Student: The target is a PIN domain-containing protein from Sorangium cellulosum: MPPPLRGAAERQAVSEQQLDTHCWLWLVADPERIRRDVVEMLVAEGTDVYISAATAWEIVIKHALGELSLPIPPAEYIPSRMAALGHLSLPIEQRHSLQVAGLPPHHKDPLDRTLVAQAQGDRSSRCFVRTRTSHHELA

The starting binder is a nanobody, numbered sequentially along its chain: EVQLVESGGGLVQTGGSLRLSCTASGSISRFLEMGWYRQVPGTQYELVAGIFLSGILIYEDSVKGRFTISRDNAKNTLYLQMNSLKPEDTGMYYCAGFDSGTFKWSWGQGTQVTVSS

Predicted structure:
């Protein structure tokens, strides 16, 4: 029997595509559903966790399309859970948008391309851009 | 699918107390997040209090210090202790949880809380 928390649909939800949609929701509650390399980045106690503005934007879009349910509007849900979990926002800077030009053309979704550009150099797929242990880390 | 049933609502005077209960038909340890949400007619739902599986708590600013969320895993029950109630706390109170097995939010039917002046 498969474990109650690890059905085939849940394993597919941890795929790179599904991580962008639900990665943050799983981060705190059940890290086993998140890719192992992402979880390893989160294990360090001194690590600051950043959530990209592009991730928040994707959540808003999916919620509006009926593809993601939330108990309250995303504009209330996202900030309240970030505050409770000590997660920080990571803005999209112009340099991130310009870096999209270097990505392969088969990545057509602008939000997806922005997340990839921000995530280059990190172990995170698309829900984290950066971990750091001090204010000397790169943004 | 785990069902949630609220109880404990009622009519109470300003300054009074109520304890809401939310009993689950199965183990509440499968919920990654649980909470109490309220709706005043003509408004959207708002979070009142939440609890993550990790034990981290969230409270709406207007209830902080007056309300206490807790859970009892052995009884599969989520509680909301409401003290120093005010008329603005009047509304329908819902228990809700994010079910890790279905990847969806489950909602109870609600229990009415009315605070009279």

How does it sit?

Tutor: All structures and binding effects here are computed, not measured. The binder's CDR1 and CDR3 lie against the target's His22, Trp26 and Ala29, and CDR2 covers the helical stretch with Arg81, Ala84 and Leu85. Binder Tyr37, Trp105 and Trp107 gather around the target's Pro71 loop. Binder Glu33 forms a salt bridge with target Arg81 and a hydrogen bond with Tyr77, while Tyr37 also hydrogen-bonds to Arg81.

Student: In the binder, Leu32 touches the target's Trp26 and Ala29, and Ile58 its Arg81 and Ala84. Could L32F+I58F boost binding?

Tutor: No, predicted binding stays about level, so we keep the starting design. Phe32 meets target Ala29 and Asp30, Phe58 keeps the same partners, and binder Glu33 loses its hydrogen bond to Tyr77. The rings seem to rearrange contacts without net gain.

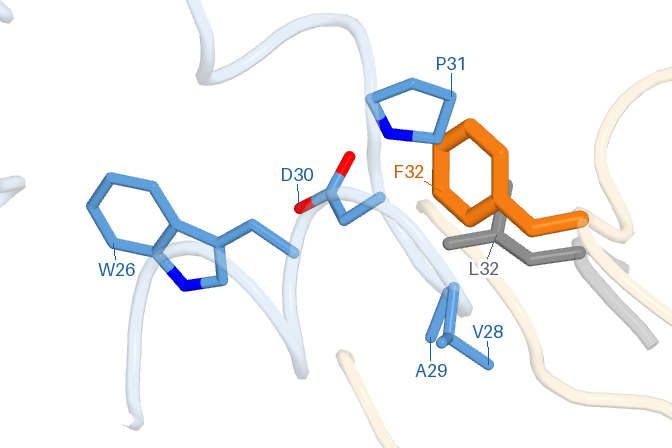
L32F near target Trp26, Ala29 and Asp30, with the old side chain gray, the new one orange and target residues blue. Throughout, dashed lines are the polar contacts of just the one model drawn; the text counts only contacts that most of the models share.

Student: Binder Phe103, in CDR3, rests against target His22 and Trp26. Would I58P+F103I bind less well than the starting design?

Tutor: Yes, less well by prediction, and the variant has no reliable placement. Proline may distort the backbone at 58, or isoleucine may replace the ring poorly; either could be responsible.

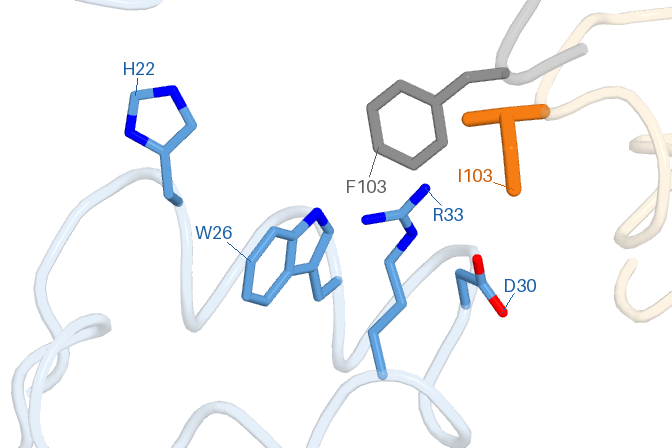
F103I with target His22, Trp26, Asp30 and Arg33.

Student: Ser54, in the binder's CDR2, only grazes target Val28. Is S54R predicted to bind more strongly?

Tutor: No, it appears to bind more weakly, and its position is uncertain. Serine has little contact to lose, so the contacts don't explain this.

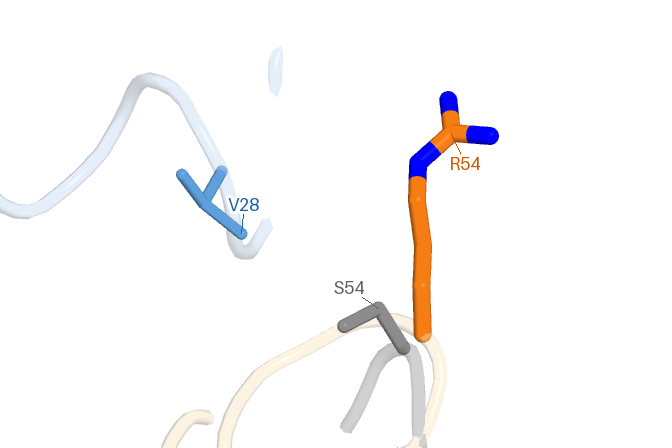
S54R laid onto the earlier design's pose, beside target Val28.

Student: Ile56, also in CDR2, leans on target Leu85. Say whether I56A raises binding.

Tutor: It doesn't; it lowers predicted binding and leaves the docking in doubt. This design may need that hydrophobic contact, which alanine is probably too short to supply.

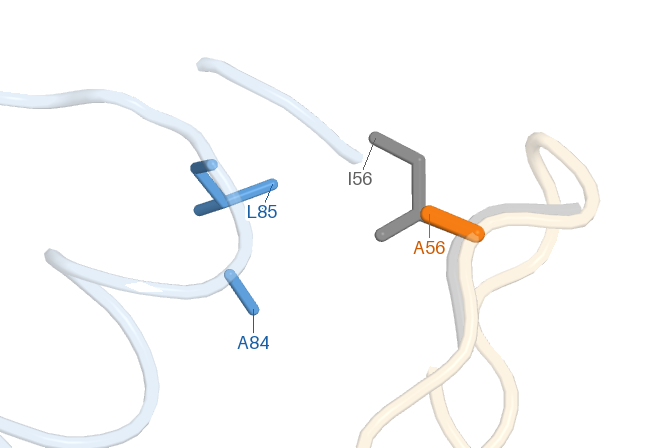
I56A laid onto the earlier design's pose, with target Ala84 and Leu85.

Student: The binder's Phe52, in CDR2, lies against target Arg81 and Leu85. Does F52L improve binding?

Tutor: Yes, the predicted gain is large, making this the best design so far. Leu52 keeps Leu85 and releases Arg81, while binder Phe103 and Lys104 gain contacts with target Arg33 and Ser69, respectively. A smaller hydrophobic side chain may let the whole face settle more closely.

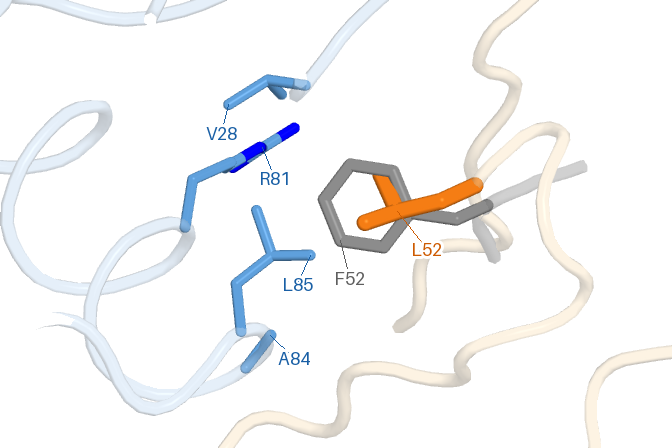
F52L among target Val28, Arg81, Ala84 and Leu85.

Student: Binder Leu53 just brushes target Ala29 and Asp30, and Ile58 still meets Arg81 and Ala84. Is L53P+I58L a favourable change?

Tutor: Yes, it is predicted to be favourable, and both mutations carry forward. Pro53 nestles against target Ala29 and Pro31, and Leu58 adds Ser80 to its partners. Proline may steady CDR2 and leucine may fit the helix better, but the credit can't be divided.

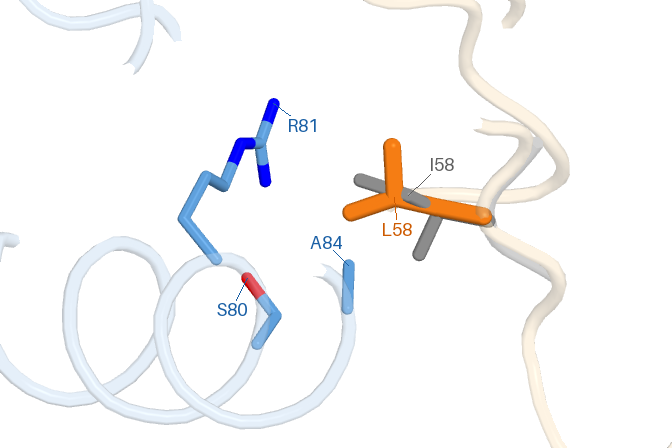
I58L beside target Ser80, Arg81 and Ala84.

Student: So binder Leu58 covers target Ser80, Arg81 and Ala84, and Lys104 touches Ser69. Could L58G+K104S strengthen binding?

Tutor: No, predicted binding drops sharply, with no dependable arrangement of the complex. Glycine removes the side chain covering the helix and serine shortens the reach toward the loop, so either loss could matter.

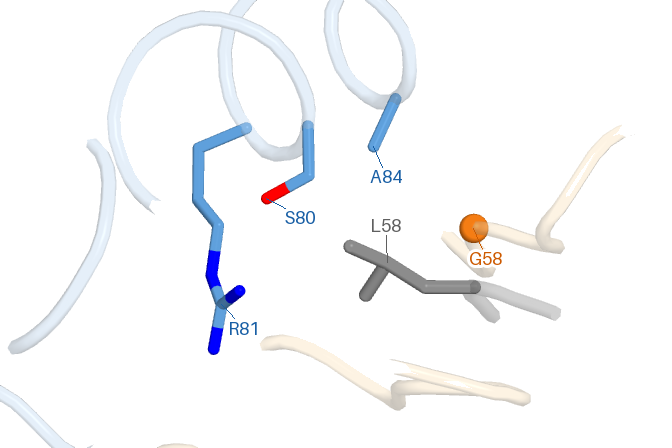
L58G with target Ser80, Arg81 and Ala84.

Student: Binder Ser54 now makes no consistent contact. Would S54R bind less well than the best design so far?

Tutor: No, it is expected to bind about as well, and we keep serine. Arg54 reaches target Val43. Binder Leu32 gains target Glu32, Pro53 gains Val28, and the backbone of Ser100 hydrogen-bonds to Arg33, but Leu58 loses Ser80. Arginine's effect here seems to depend on the surrounding design.

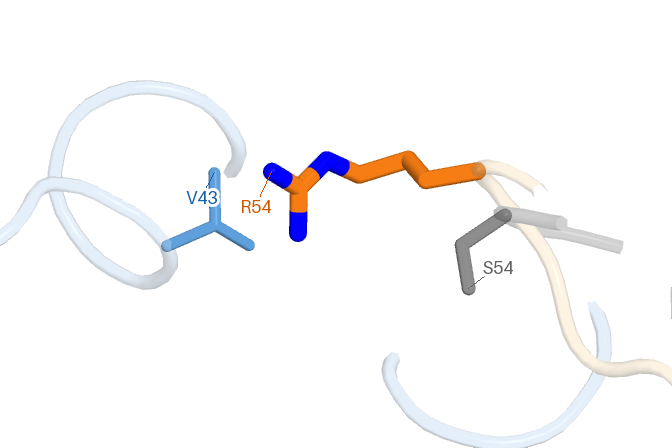
S54R beside target Val43.

Student: Binder Glu33 bonds to target Tyr77 and Arg81, and Leu58 lies along the Arg81 helix. Is E33W+L58Q predicted to bind more strongly?

Tutor: No, it appears to bind far more weakly, and no trustworthy fit emerges. Tryptophan cannot form the salt bridge, and glutamine puts a polar group where leucine made nonpolar contact. Both are plausible causes.

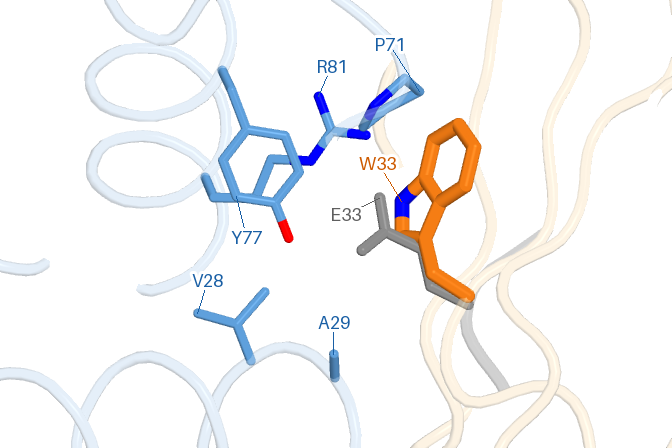
E33W laid onto the earlier design's pose, with target Ala29, Tyr77 and Arg81.

Student: Binder Phe103 now only skims target Asp30, Arg33 and Ser69. Say whether F103M raises binding.

Tutor: It doesn't; predicted binding is flat, so phenylalanine stays. Methionine lightly touches target Arg33 and Ser69. Exchanging one loosely engaged hydrophobic side chain for another probably changes little.

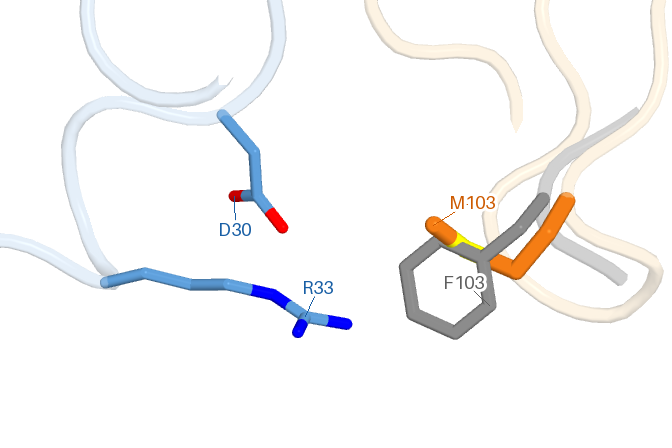
F103M near target Asp30 and Arg33.

Student: Binder Ile56 now contacts target Ala84, and Phe98, in CDR3, contacts Ala29. Does I56A+F98L improve binding?

Tutor: Yes, in the prediction, and this becomes the best design so far. Ala56 only grazes target Ala84 and Leu85, and Leu98 only grazes Ala29. However, binder Glu33 now presses against Ala29 and Tyr77, and Leu52 reaches Val28. Less bulk may let these neighbours approach. I56A alone lowered predicted binding in the starting design, so either F98L drives the gain or the altered surroundings suit alanine.

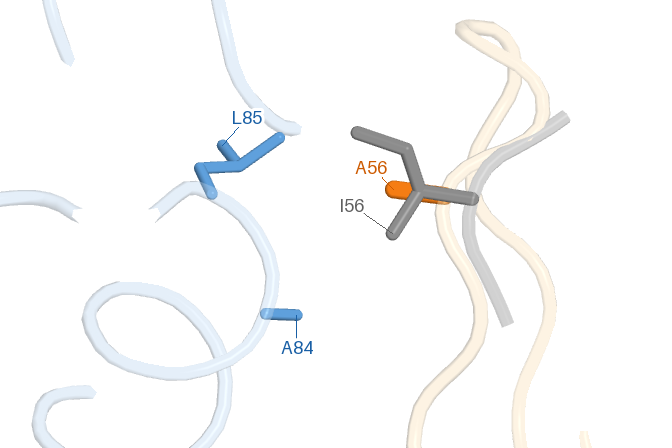
I56A beside target Ala84 and Leu85.

Student: Binder Leu52 touches target Val28 and Leu85. Trp105, in CDR3, covers target Ser69, Leu70 and Pro71 and hydrogen-bonds to Ser69. Is L52F+W105L favourable?

Tutor: No, it is predicted to be strongly unfavourable, and the binder can't be placed with confidence. It reverses the helpful F52L mutation and removes a broad ring that also donates a hydrogen bond. Tryptophan's own share isn't isolated.

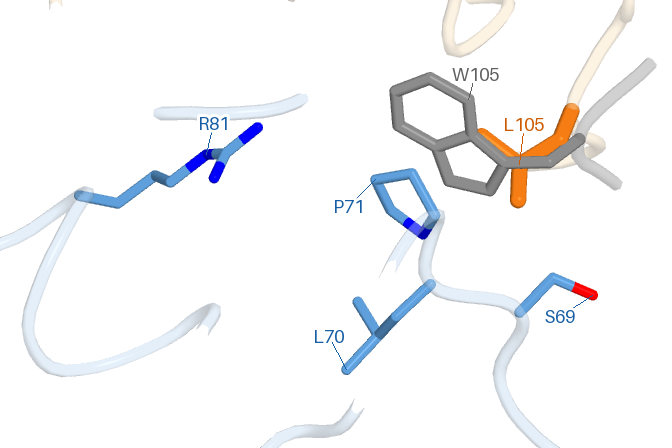
W105L with target Ser69, Leu70, Pro71 and Arg81.

Student: Binder Glu33 has its salt bridge to target Arg81, its hydrogen bond to Tyr77, and close contact with Ala29 and Tyr77. Could E33D boost binding?

Tutor: No, binding likely stays level in the model, and we keep glutamate. Aspartate retains only the salt bridge, while binder Phe103 gains target Trp26. That suggests the charge matters more than the side chain's length.

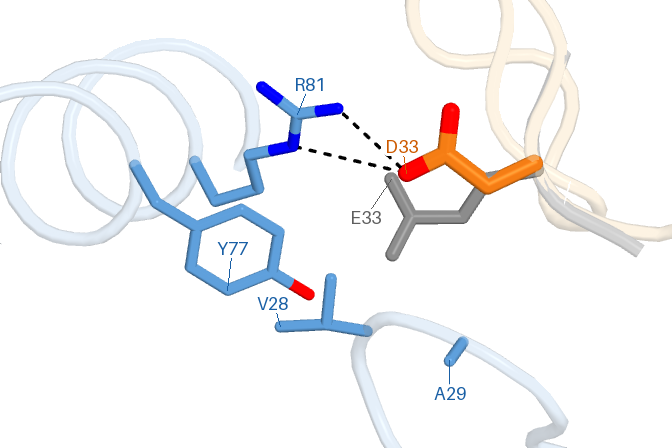
E33D among target Val28, Ala29, Tyr77 and Arg81.

Student: Binder Leu57 makes slight contact with target Ala84, as Leu98 does with Ala29. Would L57E+L98R bind less well?

Tutor: No, about as well by prediction, so neither mutation is kept. Glu57 stays marginal. Arg98 hydrogen-bonds to target Tyr77 and the Ser69 backbone, and binder Phe103 gains Ala29 and Leu68, but Trp105 loses its bond to that same backbone. The new bonds may be largely a trade.

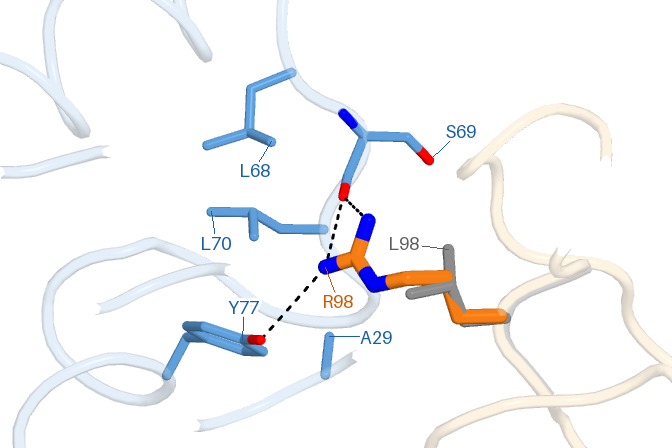
L98R with target Ala29, Ser69 and Tyr77.

Student: Binder Pro53 sits against target Ala29 and Pro31, and Phe103 against Arg33. Is P53I+F103W predicted to bind more strongly?

Tutor: No, it appears to bind far more weakly. Ile53 keeps proline's partners, and Trp103 spreads over target Leu25, Trp26, Ala29 and Arg33, while binder Glu33 loses Ala29. The contacts don't readily explain so large a drop. Lost loop rigidity or crowding by tryptophan are possibilities.

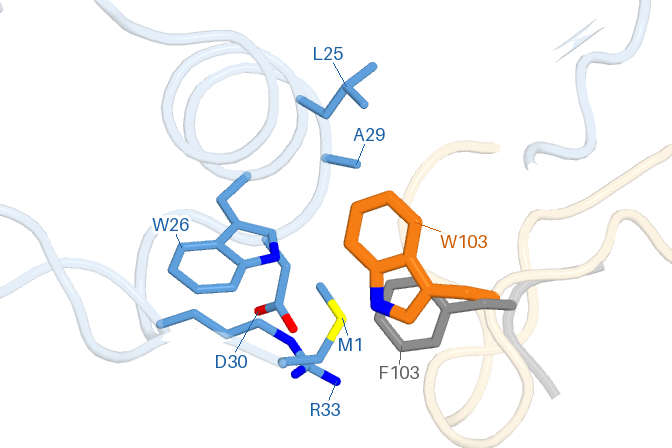
F103W with target Leu25, Trp26, Ala29 and Arg33.

Student: Which design is best overall?

Tutor: The one carrying F52L+L53P+I56A+I58L+F98L, which has a confidently modelled interface and is predicted to bind far better than the start: EVQLVESGGGLVQTGGSLRLSCTASGSISRFLEMGWYRQVPGTQYELVAGILPSGALLYEDSVKGRFTISRDNAKNTLYLQMNSLKPEDTGMYYCAGLDSGTFKWSWGQGTQVTVSS

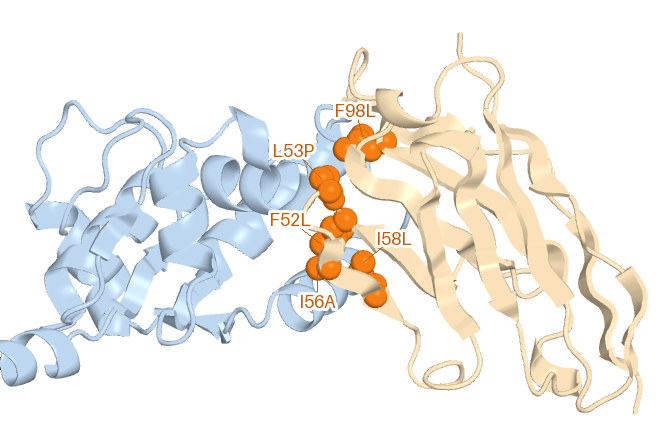
The final complex, with the target pale blue, the binder pale orange and side chains that differ from the start as orange spheres.

Student: What does this target want from a binder?

Tutor: The predictions favour moderately sized hydrophobic side chains in CDR2. The clearest case is leucine over phenylalanine at binder position 52, facing target Val28 and Leu85. Binder Pro53 against Ala29 and Pro31, Leu58 along Ser80, Arg81 and Ala84, and the less bulky Ala56 and Leu98 are supported only in pairs.

They also favour an acidic residue at binder position 33, opposite target Arg81. The binder's aromatic Tyr37, Trp105 and Trp107 cover the target's Pro71 loop, though none was varied alone.

The changes to avoid, each seen alongside another mutation, are proline, glycine or glutamine at binder position 58, tryptophan at 33, leucine at 105, and isoleucine at 53 with tryptophan at 103. Overall, the predictions favour a close fit around the salt bridge over bigger side chains or extra contacts.